Swapping residues in a minibinder against a DUF4268 protein

The binder covers a mostly helical patch, part nonpolar and part charged, on its target, a DUF4268 domain-containing protein from Bacteroidia.

Target: MYSKEELKQLKKEFWEGFGTYCSHIPALKRRKSKFMLYNTKMKGVEMKFDATREGAFVILEINLHNPKDRLEKYEQFEQYKTIMEKQFPDGLIWDFAYVREAGNEVCRIYTTKTGIDIHRRIQWMEFYEFMATEMLKLEKAFKTVKEAIE

Starting binder, 71 residues: MKKLTPEQLAKRAEYKEQFDEIAARTYKLFFEDADDDDDDDDEEENVKSFPELIAFMSKMLEEAIEEEEKQ

Predicted complex (target, then binder):
């Protein structure tokens, strides 16, 4: 398999390629300041990507430090689940107790495409398509729910 | 130019079909309904370029195929 140095370079190329992919798409180019590092402007709520050997992930993460505040925010989104899932025919995955690699607990509301592996360059176009498409859907859902909550 | 095995030719055809499907979906989702030709606001940053995207994706696919075939 790949050495540790090769994996680091592979991941760098993957994310640079995603940036290039997005830069050629006018709608995503107009969101260039936020699409790769999405700022929701809601305290404790981030939207981000992940790409692993198991698949692609498009994630709304709630990382408020206080567990009661974090769960309360999660429940606010859950109250609007129908709106959140409007553009997701297979629904979203709702996880109120996800443990990050660093050991801290967060809530995640996400969609995933499995069966693709970041170590296989031949599959990178499937990652990019999924990540770009699903983040636009999640952004729309988030903005609608944010208006309802705030 | 290296000779390709029948298995490599079949795999390349499969990857090409997948590429065409992705390209068609990309066009429909991001380019077909782009009615606002607002290049004039930020010309270089707002250039709509489906051919440039396809060229990028084609290059990436060719390199990926070659990498797969070395294994």

All structures and binding effects here are computed, not measured. Each design is built on and compared with the baseline, the best design so far. Swapped positions belong to the binder, and the residues they touch belong to the target.

1. What follows from I to V at position 22 in helix 1 and L to D at position 61 in helix 2, where both old residues touch M125 and I22 also meets E129? Result: The pair is predicted to be very damaging. No reliable pose emerges, perhaps because M125 loses nonpolar cover.

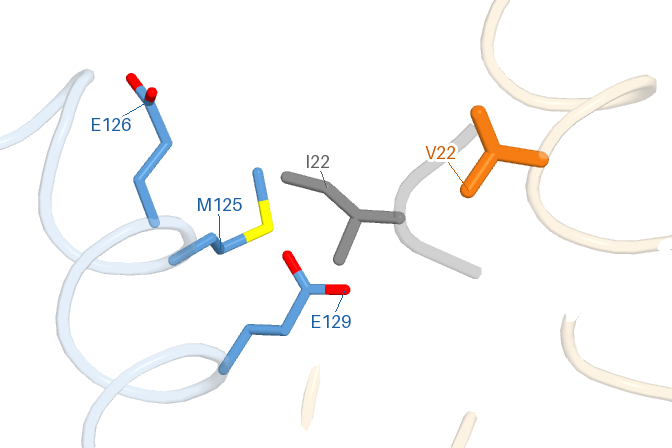
I to V at position 22, overlaid on the baseline pose, with the old side chain gray, the new orange, and target M125, E126 and E129 blue. Here and below, any dashes link polar atoms that lie close in one sampled model; only those that persist from model to model count as bonds in the text.

2. What about N to D at position 46, which grazes K29, and M to W at position 60, which rests on M125 and Y128? Result: The modelled interaction gets much weaker. D46 pairs with R30, and W60 meets R121, I122, W124 and M125. Binder F31 and L53 lose I25, suggesting a disturbed fit.

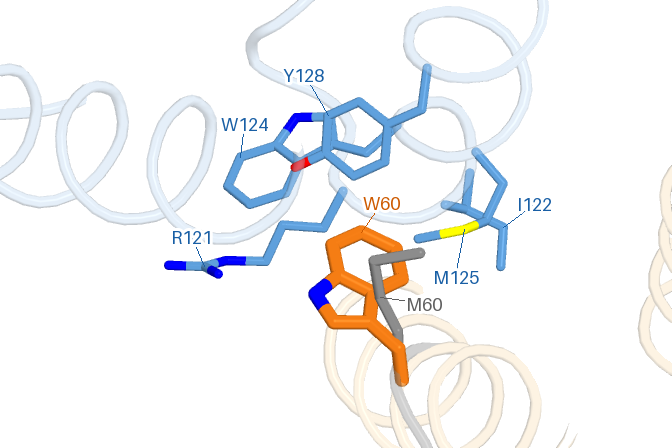
M to W at position 60, with target R121, I122, W124, M125 and Y128.

3. How does helix 2 take E to F at position 52, which brushes H24, and A to L at position 64, which sits against R121 and I122? Result: The design badly underperforms in silico. Its placement is uncertain, so crowding is only a guess.

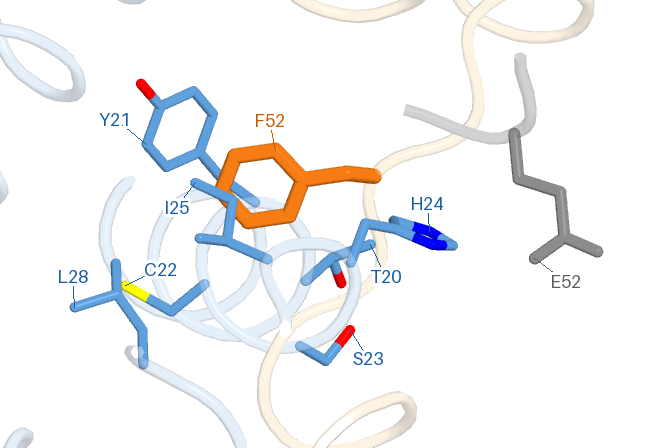
E to F at position 52, overlaid on the baseline pose near target T20, Y21 and H24.

4. What comes of S to V at position 49, which skims H24, and E to N at position 68, which salt-bridges R120 and touches I122? Result: The predicted effect is strongly negative. V49 only grazes the target and N68 holds no lasting contact, making the lost charge pair a plausible cause.

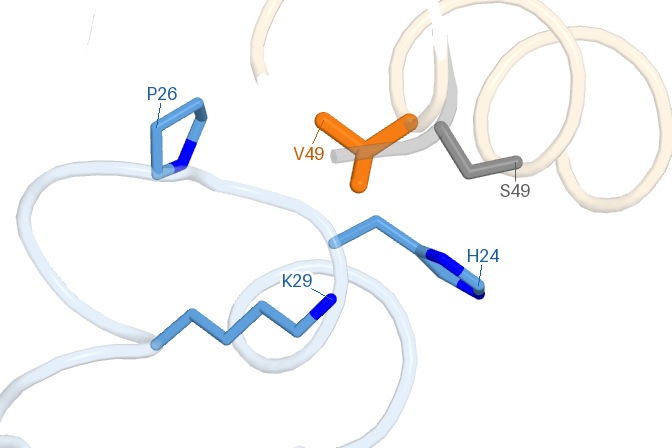
S to V at position 49, with target H24, P26 and K29.

5. What of S to Y at position 49 and E to H at position 52, both at the fringe of H24? Result: The modelled interaction gets far weaker. Y49 leans on K29, H52 still brushes H24, and binder L53 loses I25. These small changes hardly explain the drop.

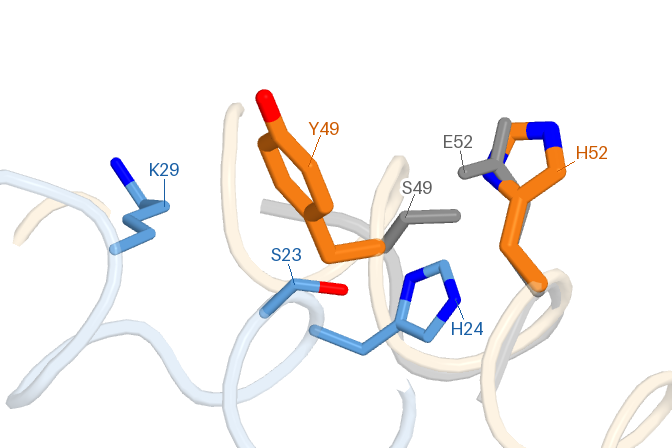
S to Y at position 49 and E to H at position 52, with target S23, H24 and K29.

6. What if E to H at position 45, lightly touching K29, joins S to V at position 49, lightly touching H24? Result: The design underperforms in silico. Both new residues settle against those partners, but binder F31 and L53 lose I25, which may outweigh the gains.

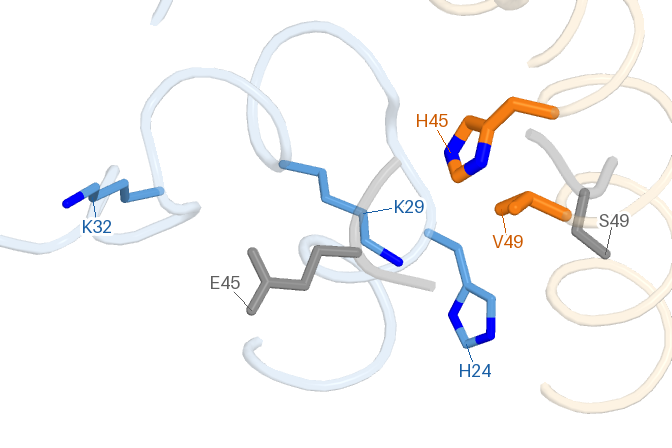
S to V at position 49 and E to H at position 45, with target H24, K29 and K32.

7. How do I to Y at position 22, on M125 and E129, and L to G at position 61, on M125, fare? Result: They are predicted to be severely damaging. No dependable pose is found. Tyrosine may fit poorly, and glycine may loosen the helix.

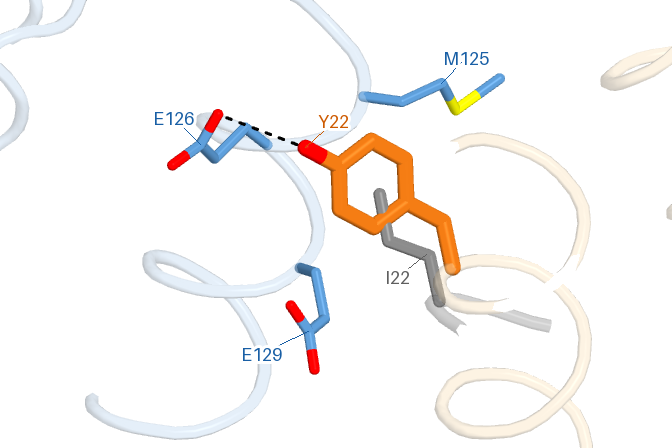
I to Y at position 22, with target M125, E126 and E129.

8. What happens with L to A at position 53, nestled against Y21, H24 and I25, and M to Q at position 57, against M125? Result: The predicted effect is sharply negative. The binder cannot be placed reliably, possibly because a shorter and a more polar side chain erode its hydrophobic face.

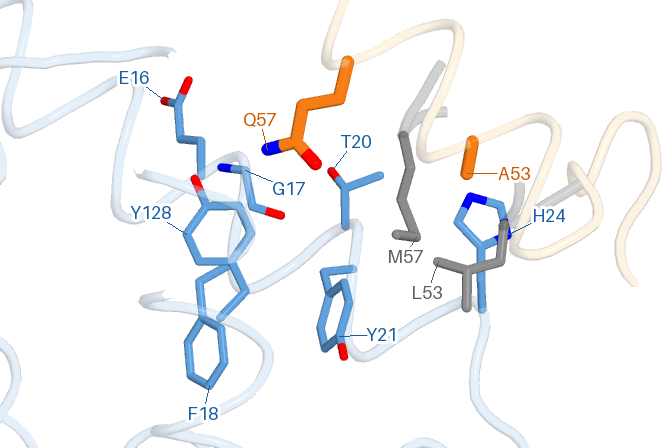
L to A at position 53 and M to Q at position 57, overlaid on the baseline pose near target Y21, H24 and Y128.

9. What about D to Q at loop position 38, salt-bridged to R30, with M to Y at position 60, on M125 and Y128? Result: The modelled interaction gets weaker. The pose shifts, Q38 has no regular partner, and Y60 meets W124 and M125. The lost bridge or the altered packing could be responsible.

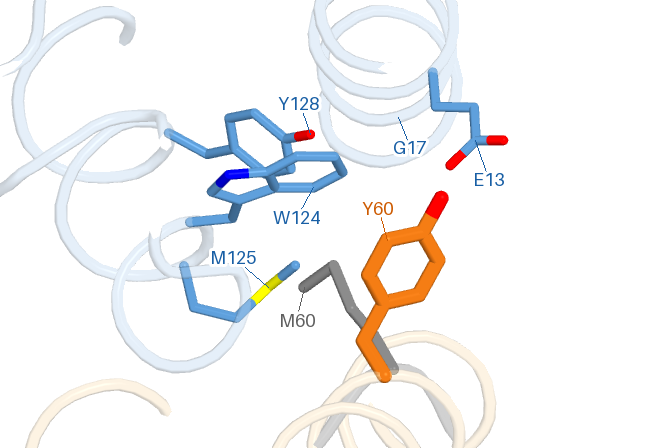
M to Y at position 60, with target W124, M125 and Y128.

10. Where do R to H at position 25, salt-bridged to E129, and A to L at position 64, against R121 and I122, lead? Result: The design greatly underperforms in silico. Both keep their neighbours, but the bridge disappears, the pose moves, and binder F31 leaves I25 and P26. Lost charge and added bulk may both contribute.

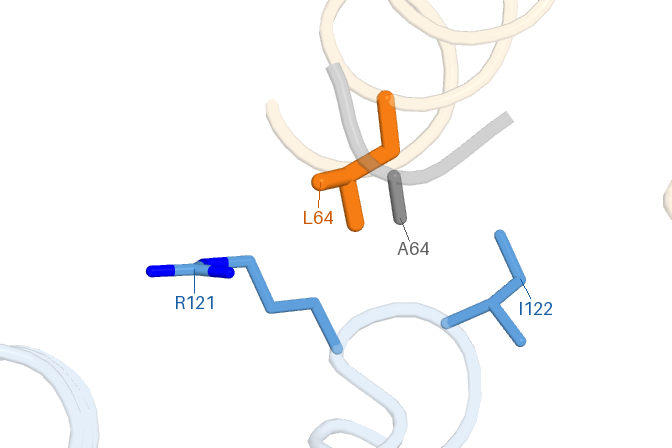
A to L at position 64, with target R121 and I122.

11. What follows R to K at position 25, paired with E129, and L to F at position 53, on Y21, H24 and I25? Result: The predicted effect is negative. F53 keeps those partners while K25 only grazes E129, so lysine may not reproduce arginine's pairing geometry.

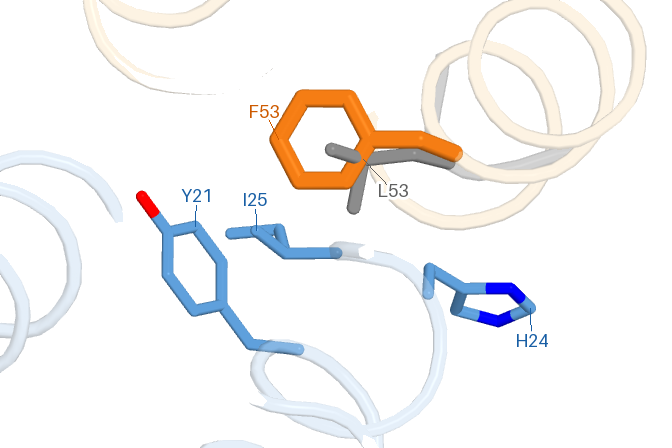
L to F at position 53, with target Y21, H24 and I25.

12. How about F to S at position 31, covering I25 and P26, and M to Q at position 57, touching M125? Result: The pair is predicted to be highly damaging. Q57 retains M125, but S31 disengages and binder F30 loses L136. Reduced hydrophobic burial is a likely reason.

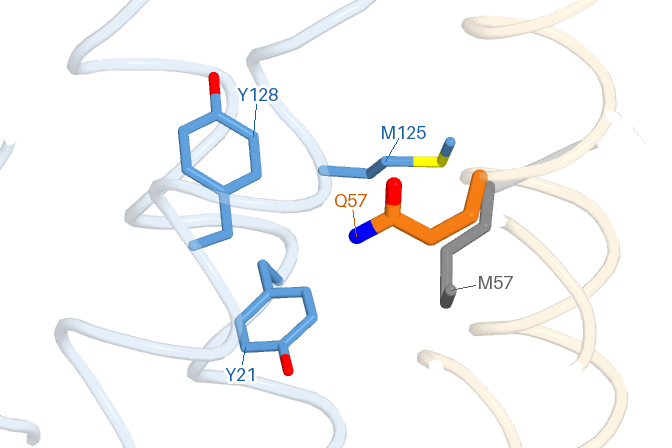
M to Q at position 57, with target Y21, M125 and Y128.

13. What comes of Y to W at position 15, on I122, and M to R at position 60, on M125 and Y128? Result: The design outperforms the baseline in silico, and both swaps carry forward. W15 keeps I122 and R60 keeps M125. The pose shifts, with binder I22 gaining E126 and F31 losing I25. Tryptophan's broader ring may help, but neither swap can be credited alone.

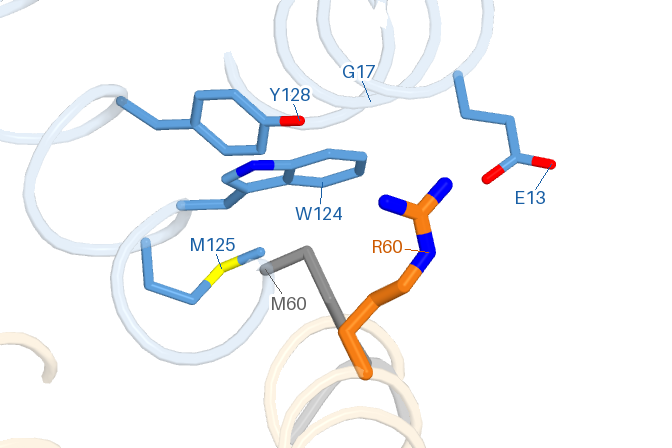
M to R at position 60, with target E13, W124, M125 and Y128.

14. What about F to W at position 56, now on G17 and T20, and L to Y at position 61, now just brushing I122? Result: The modelled interaction gets stronger, making this the baseline. W56 additionally reaches Y21, M125 and Y128, while Y61 rests on I122. The larger rings probably fill the interface more completely.

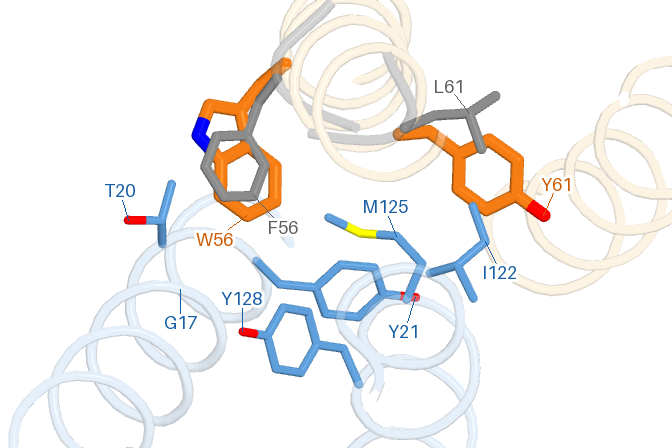
F to W at position 56 and L to Y at position 61, with target G17, T20, Y21, I122, M125 and Y128.

15. What happens with I to R at position 22, on M125, E126 and E129, and W to L at position 56, spanning G17, T20, Y21, M125 and Y128? Result: The predicted effect is strongly negative. No trustworthy pose appears. Arginine may pack poorly despite the nearby acids, and leucine probably lacks tryptophan's reach.

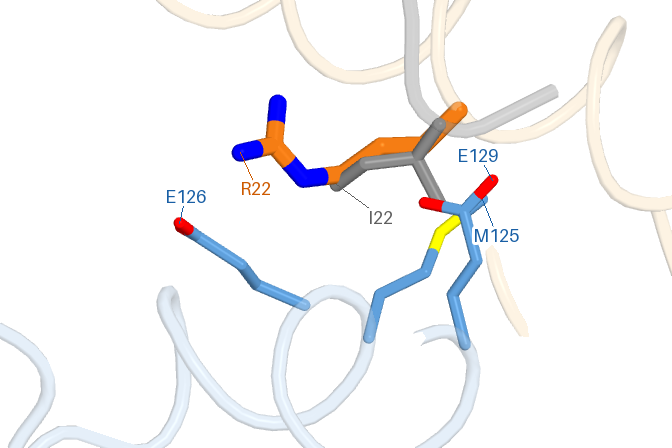
I to R at position 22, with target M125, E126 and E129.

16. How do D to A at loop position 33, without a steady partner, and S to Y at position 49, grazing H24, fare? Result: They are predicted to be tolerated, with little change, and the baseline stays. A33 skims A27 and L136, and Y49 skims H24, probably too lightly to matter. Binder I22 loses E129 and binder E45 loses K29 without evident cost.

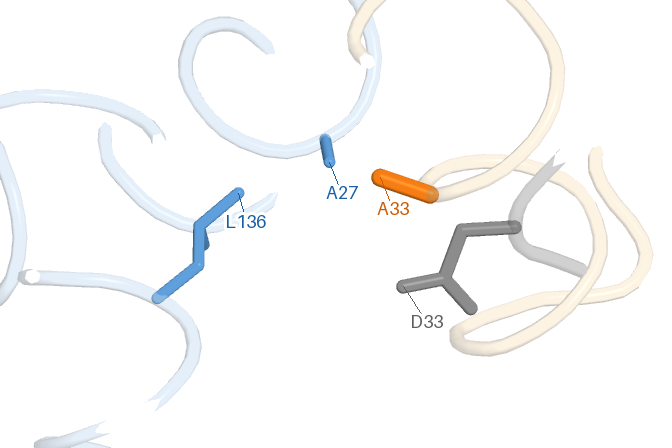
D to A at position 33, with target A27 and L136.

17. What if E to A at position 17, lacking regular target contact, accompanies S to Y at position 49, beside H24? Result: The modelled interaction is about the same, and neither swap is kept. The alanine stays unengaged and Y49 lies against H24, apparently adding little.

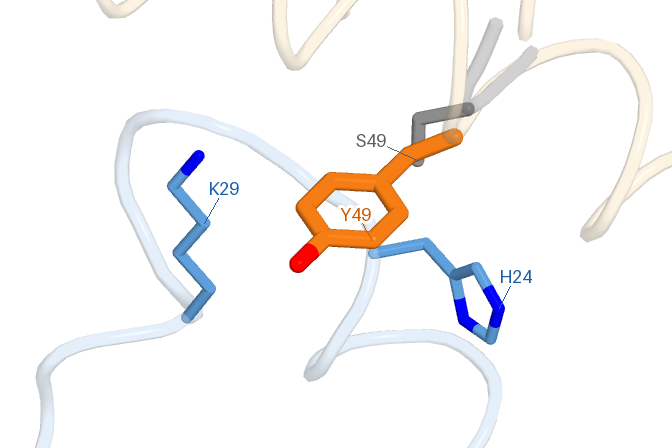
S to Y at position 49, with target H24 and K29.

18. What of D to Y at position 38, salt-bridged to R30, and I to W at position 65, brushing I122? Result: The design underperforms in silico by a wide margin. Y38 finds no lasting partner and W65 still only grazes I122. The lost bridge may matter, though neither swap is tested alone.

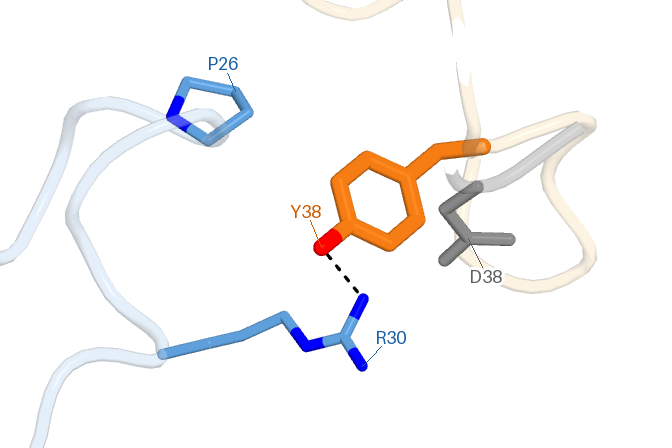
D to Y at position 38, with target P26 and R30.

The overall best is design 14, which carries W15, W56, R60 and Y61. It far outperforms the start in silico, and its interface is predicted with confidence.

Final binder: MKKLTPEQLAKRAEWKEQFDEIAARTYKLFFEDADDDDDDDDEEENVKSFPELIAWMSKRYEEAIEEEEKQ

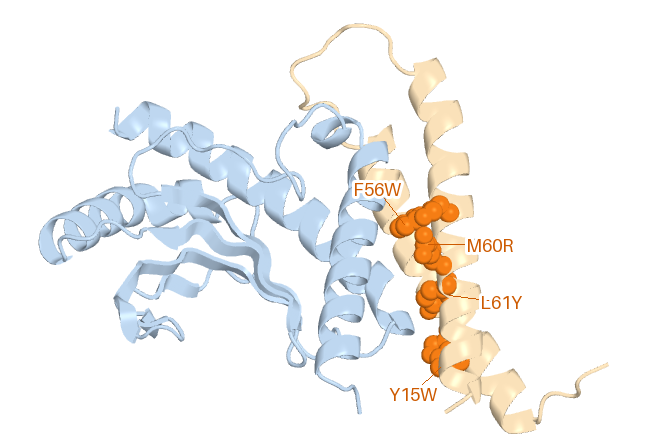
The final complex, with the target pale blue, the binder pale orange, and side chains changed from the start as orange spheres.

The predictions favor a hydrophobic centre: binder I22, W56 and M57 around target M125, binder L53 on target Y21 and H24, and aromatic W15 and Y61 against target I122. Arginine at binder position 60 accompanies a gain, whereas aromatics there accompany losses. Around this centre, they favor complementary charges: binder R25 with target E129, binder D38 with target R30, and binder E68 with target R120.

They disfavor breaking those pairs, replacing binder I22, enlarging binder A64, or putting small or strongly polar residues at binder positions 31, 53, 57 and 61. Because every design changes two positions, each single-position preference remains an inference.